Reading a minibinder's interface with MoaE

A tryptophan, with its broad ring and hydrogen-bonding NH, stands on a strand in the target site of molybdenum cofactor biosynthesis protein MoaE from the TACK group. A 65-residue minibinder faces this site with its second and third helices. All structures and binding effects here are computed, with no experimental measurement behind them.

Target sequence: MRKQANRGVHASIIKDELDVRQIVNEMISQGEEEGALVMFLGFVKGMVNGIKVMKLKFEAYEPLASNKLAEIVRQESKEVKDIRVYHRVGELKPNDPIIYIFVSAKNRHTAFETAKRVLERVKHEVPIFKLEIREDGEYWVVGDNKRVKRSKLGNDDH

Starting binder: NKRIKMIRKIIKDMGKDTKFLYKLLKRLEKSEYEGEYDFFFRSIIILLKYYKKQGVKIDIPEELQ

Each round alters the current lead, initially the starting binder, and is judged against it. Changed residues always belong to the binder.

Round 1 combines Phe20Met and Leu47Tyr. Phe20, on helix 2, lies against target Glu59, Tyr61 and Phe129, while Leu47, on helix 3, meets target Tyr61 and Pro127. Predicted affinity falls, and no reliable binding mode emerges. Either change could disturb the packing around Tyr61.

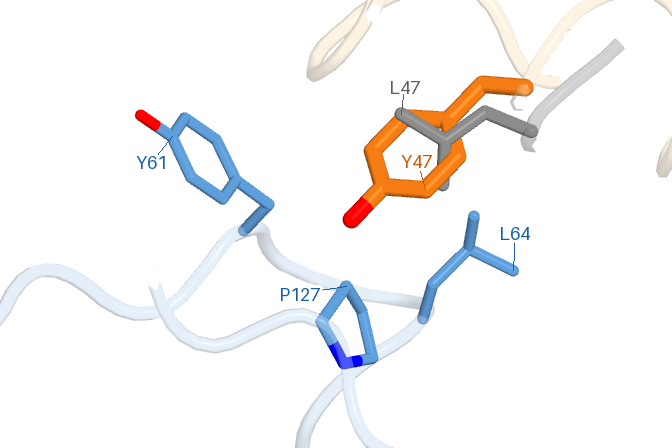
Leu47Tyr, with the old side chain gray, the new one orange and target Tyr61, Leu64 and Pro127 blue. Each close-up shows one of several predicted models, with close polar atoms joined by dashes; the text follows the consensus of the predictions, so the two can differ.

Round 2 tries Glu36Arg. This helix 3 glutamate hydrogen-bonds to target Trp140 and Ser151, including the serine's backbone, and rests against target Arg150. Predicted affinity is far lower, and the binder's placement becomes uncertain. Arginine probably fails to replace the glutamate as a hydrogen-bond acceptor, and it brings positive charge near Arg150.

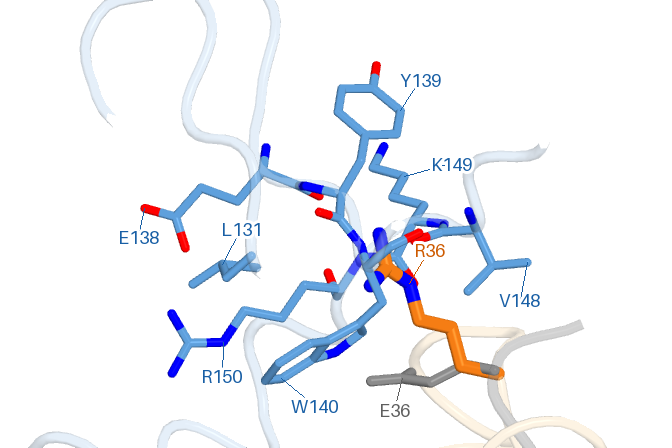
Glu36Arg overlaid on the earlier pose, near target Trp140, Lys149 and Arg150.

Round 3 makes Lys30Asn on helix 2, where the lysine touches target Leu153 and Gly154 and its backbone bonds to target Ser151. Predicted affinity is essentially unchanged, so lysine stays. Asparagine retains the Leu153 contact and the backbone bond, which may explain the tolerance.

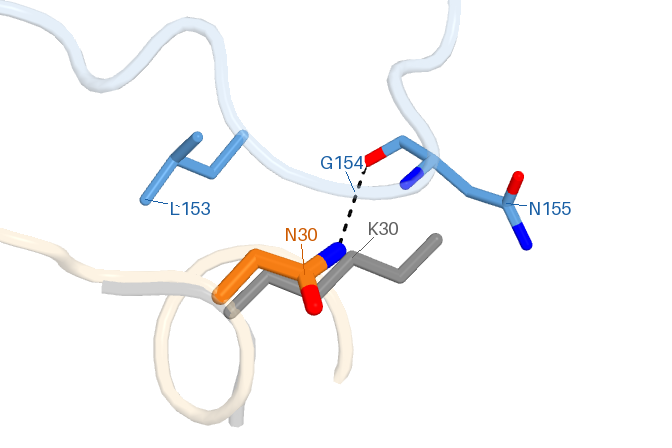
Lys30Asn beside target Leu153, Gly154 and Asn155.

Round 4 pairs Tyr33Leu, at a loop residue lying against target Lys149, with Glu36His, at the partner of target Trp140 and Ser151. The pair is predicted to destabilize the complex greatly. No dependable structure results, and although losing the carboxylate is a plausible cause, the loop change may contribute.

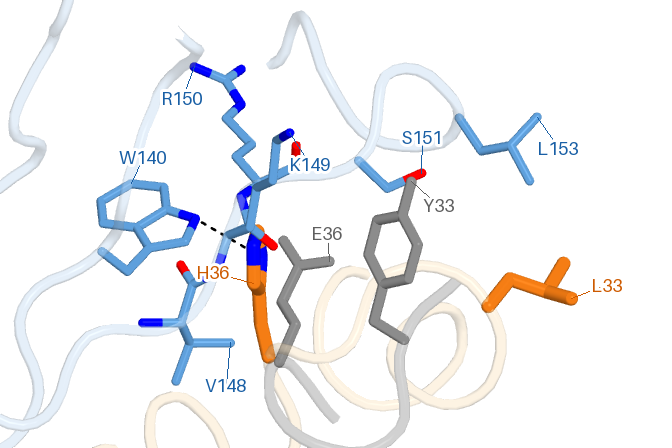
Glu36His and Tyr33Leu near target Trp140, Lys149 and Ser151.

Round 5 brings Gly35Ala to helix 3, where glycine only grazes target Val148. Predicted affinity falls steeply, leaving the binding mode unresolved. So faint a contact hardly explains this, though there may be no room for a methyl group.

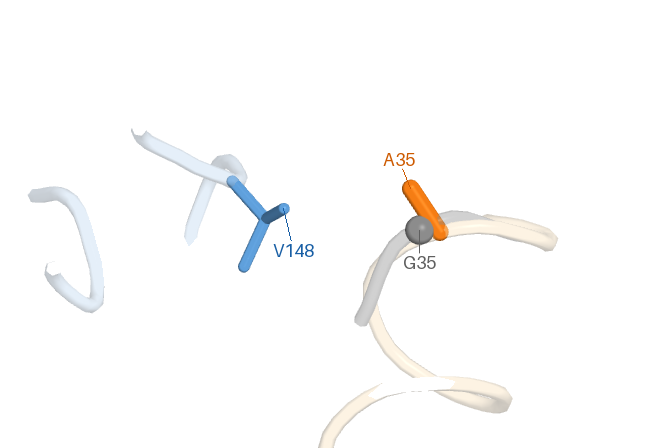
Gly35Ala overlaid on the earlier pose, beside target Val148.

Round 6, Phe20Tyr, adds a hydroxyl to the ring touching target Glu59, Tyr61 and Phe129. The result is much lower predicted affinity and no trustworthy pose. Held on a rigid ring, the hydroxyl may crowd its neighbours or be buried without a partner.

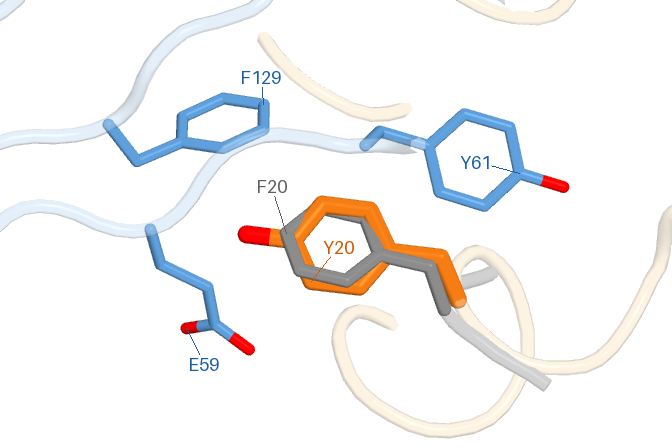
Phe20Tyr among target Glu59, Tyr61 and Phe129.

In round 7, Glu36Thr and Phe40Met alter helix 3 residues that both contact target Trp140. Predicted affinity falls sharply, and the docking is unclear. Threonine is probably too short for the glutamate's bonds, while methionine's effect cannot be separated.

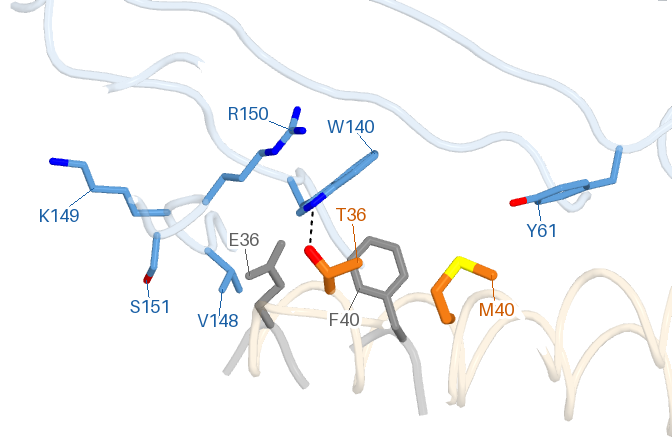
Glu36Thr and Phe40Met with target Tyr61, Trp140 and Ser151.

Round 8 joins Phe20Glu, at the ring beside target Glu59 and Tyr61, to Ser31Pro, at a loop residue brushing target Ser151. Predicted affinity is far lower, with no settled arrangement. Repulsion from Glu59 or a stiffened loop could be responsible.

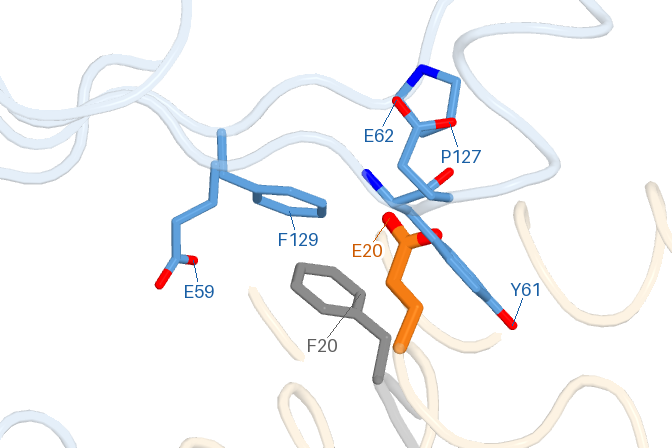
Phe20Glu overlaid on the earlier pose, near target Glu59, Tyr61 and Glu62.

Round 9 takes Phe20Tyr with Glu36Ala, changing the partners of target Tyr61 and Trp140 together. These are predicted to destabilize the complex severely, and its geometry is uncertain. Tyrosine was already costly alone, so this says little about alanine.

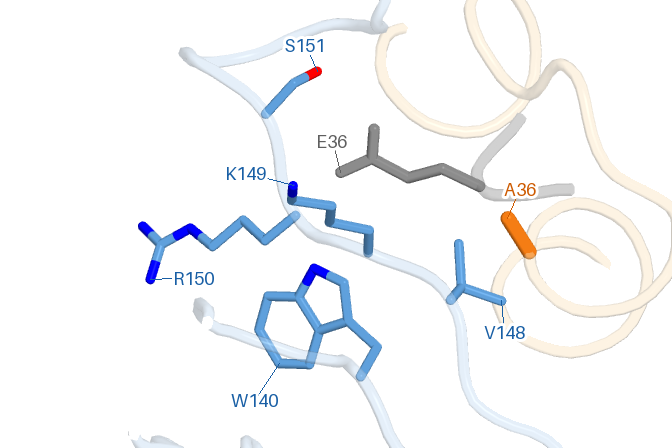
Glu36Ala facing target Trp140, Arg150 and Ser151.

Round 10 introduces Arg27Pro. The helix 2 arginine forms a salt bridge with target Glu59 and leans on target Trp140. Predicted affinity falls, and the binder cannot be placed reliably. Proline offers no charge and probably strains the helix.

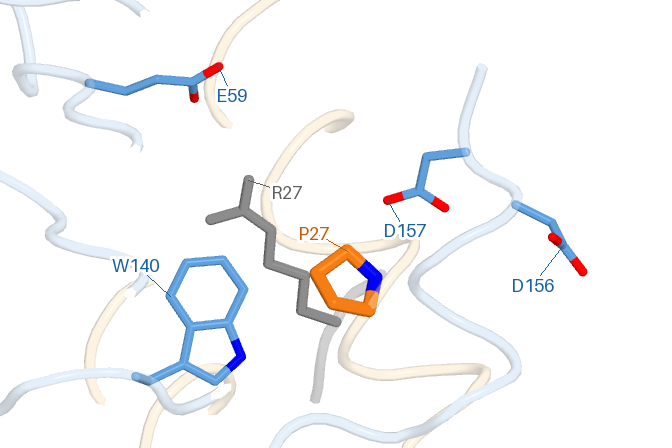
Arg27Pro near target Glu59, Trp140 and Asp157.

Round 11 changes neighbours: Gly35Met by target Val148, and Glu36Ser at the bonds to target Trp140 and Ser151. Predicted affinity is much lower, without a convincing pose. Added bulk and a shortened acceptor are both possible reasons.

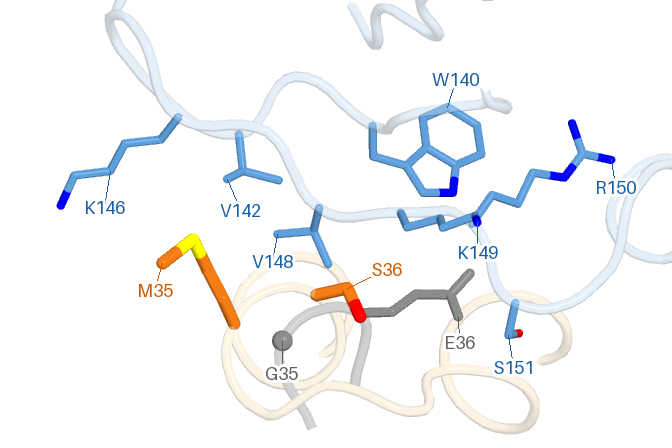
Glu36Ser and Gly35Met near target Trp140, Val148 and Ser151.

Round 12 tries Leu47Ile, reshaping the side chain against target Tyr61 and Pro127. Predicted affinity rises, and this becomes the current lead. Isoleucine keeps Tyr61 and trades Pro127 for target Leu64, while binder Phe39 loses contact with target Val148. Branching nearer the backbone may fit this hydrophobic patch better.

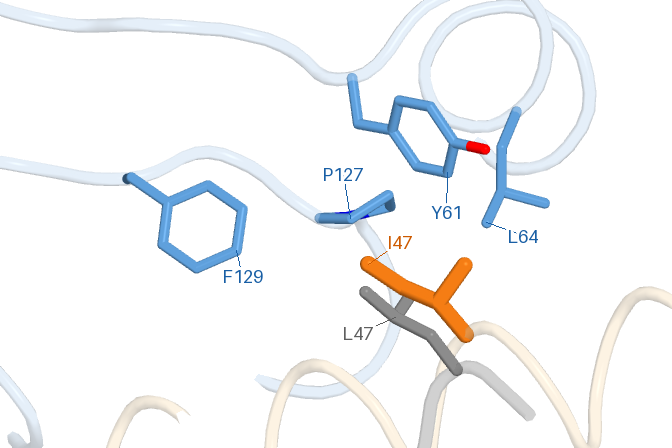
Leu47Ile among target Tyr61, Leu64 and Pro127.

Round 13 combines Leu21Gln and Glu32Asn. Leu21, on helix 2, skims target Tyr61, and loop residue Glu32 touches target Ser151 and Leu153, its backbone bonding to the serine. Predicted affinity is lower. Gln21 gains a hydrogen bond to Tyr61, as does binder Tyr33 to the backbone of target Lys149, but the backbone bonds from binder position 32 to Ser151 and binder Asp17 to Tyr61 disappear. The new bonds apparently do not repay the losses.

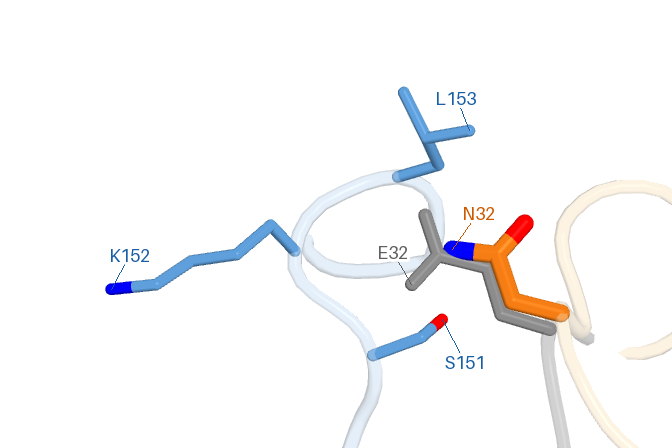
Glu32Asn beside target Ser151, Lys152 and Leu153.

Round 14 makes Phe39Thr on helix 3, where the ring spans target Phe129, Trp140 and Val142. The change is predicted to destabilize the complex, and the pose is doubtful. Threonine is probably too small and polar to cover this surface.

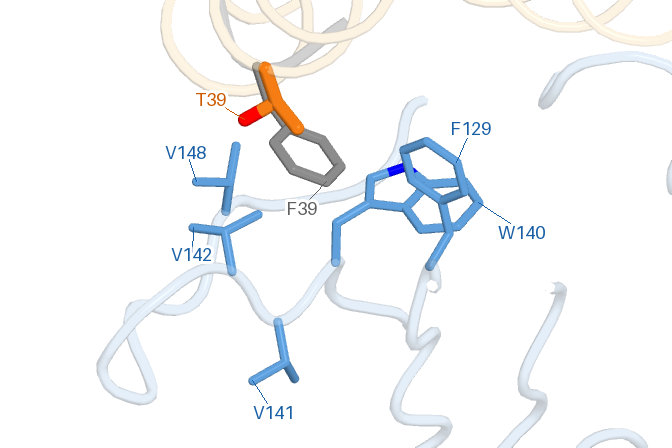
Phe39Thr facing target Phe129, Trp140 and Val142.

Round 15 tests Arg27Asn. In the current lead, the arginine pairs with target Glu59 and Asp157 and touches target Trp140. Predicted affinity falls. Asparagine makes no lasting target contact, suggesting that reach and positive charge, which proline also lacks, matter here.

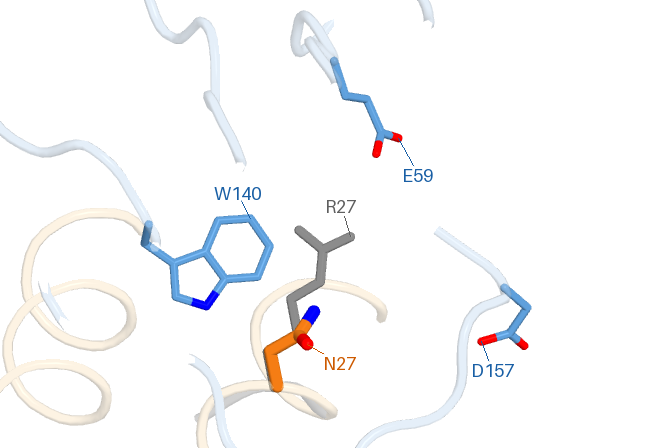
Arg27Asn with target Glu59, Trp140 and Asp157.

Round 16 pairs Phe20Gln with Ile46Met. Phe20 still meets target Glu59, Tyr61 and Phe129, while Ile46, on helix 3, has no consistent target partner. Predicted affinity is far higher, and both changes join Leu47Ile in the current lead. Gln20 lies against Tyr61 and hydrogen-bonds to the backbone of target Glu62, and Met46 reaches target Pro127.

Nearby, binder Leu24, Phe40 and Ile47 gain contacts with target Tyr61, Phe129 and Pro127 respectively, although Ile47 leaves target Leu64 and binder Asp17 loses its backbone bond. A flexible, neutral amide may satisfy the target backbone in a way that methionine, tyrosine and glutamate cannot, but neither change is tested alone, so the credit cannot be divided.

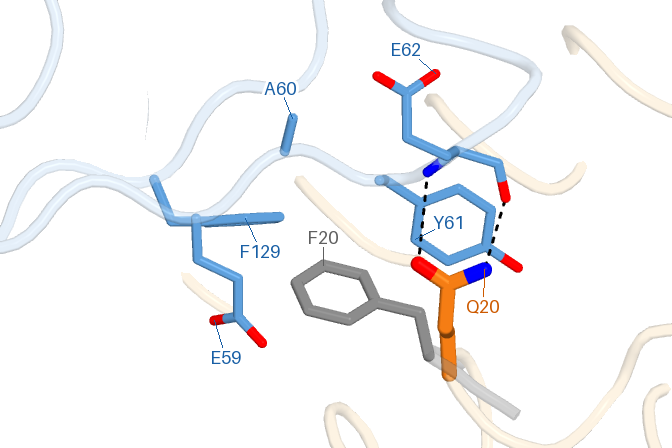
Phe20Gln near target Tyr61, Glu62 and Phe129.

Round 17 combines Arg27Leu, at the salt bridge to target Glu59, with Ser43Met, at a small helix 3 residue against target Phe129. Predicted affinity falls a long way. Leu27 merely brushes target Gly154, and binder Lys23 also loses its bridge to Glu59. Met43 touches target Pro127 and Phe129, so lost charge pairing may outweigh added packing, or methionine may crowd the interface.

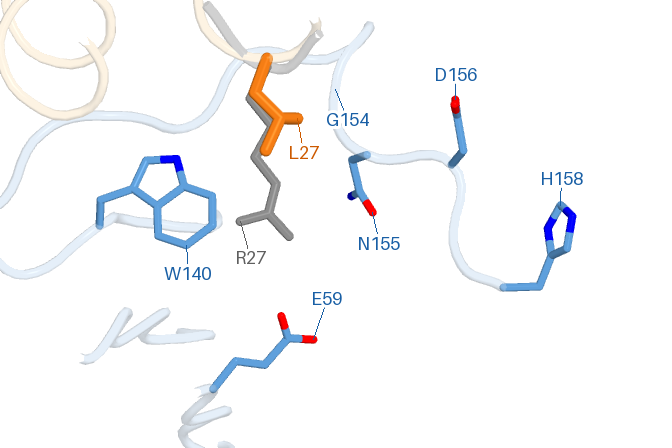
Arg27Leu near target Glu59, Trp140 and Gly154.

Round 18 joins Lys30Asn to Tyr50Gln. Lys30 bonds through its backbone to target Ser151, and Tyr50, on helix 3, rests on target Leu64 and Lys68. Predicted affinity holds about level, and neither change is kept. Gln50 retains Lys68 and bonds to the backbone of target Glu125. That may offset the fading contacts of binder Asn30 and Tyr33 with Ser151, and the lost bridge from binder Lys23 to target Glu59.

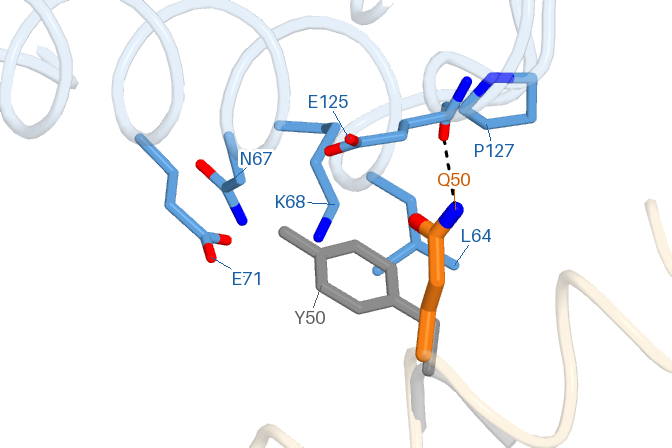
Tyr50Gln with target Leu64, Lys68 and Glu125.

The best design is the one from round 16, carrying Phe20Gln, Ile46Met and Leu47Ile. Its predicted affinity is far higher than the starting binder's, and its interface is modelled with confidence.

Final binder: NKRIKMIRKIIKDMGKDTKQLYKLLKRLEKSEYEGEYDFFFRSIIMILKYYKKQGVKIDIPEELQ

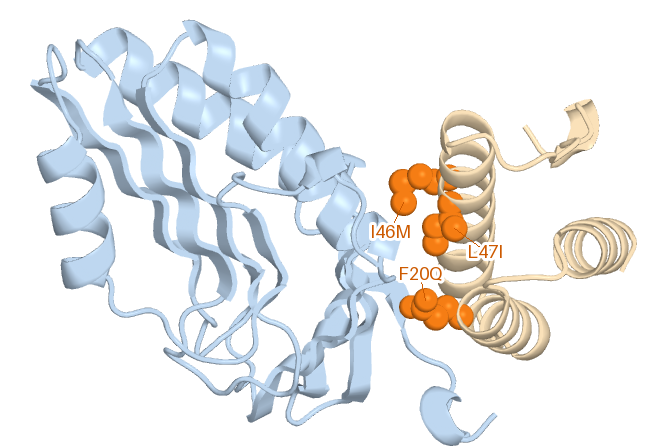
The final complex, with the target pale blue, the binder pale orange and Phe20Gln, Ile46Met and Leu47Ile as orange spheres.

The predictions favor a binder that covers target Tyr61, Pro127, Phe129 and Trp140 with hydrophobic side chains: Leu24, aromatic Phe39 and Phe40, branched Ile47, and Met46 in combination with a neutral Gln20 that bonds to the target backbone. Around that core, they favor binder Glu36 as an acceptor for target Trp140 and Ser151, and a long, positive Arg27 opposite target Glu59. Binder positions 30 and 50 appear more forgiving. The same predictions argue against enlarging Gly35, shrinking Phe39, putting tyrosine at position 20, or giving up the charged side chains at 27 and 36.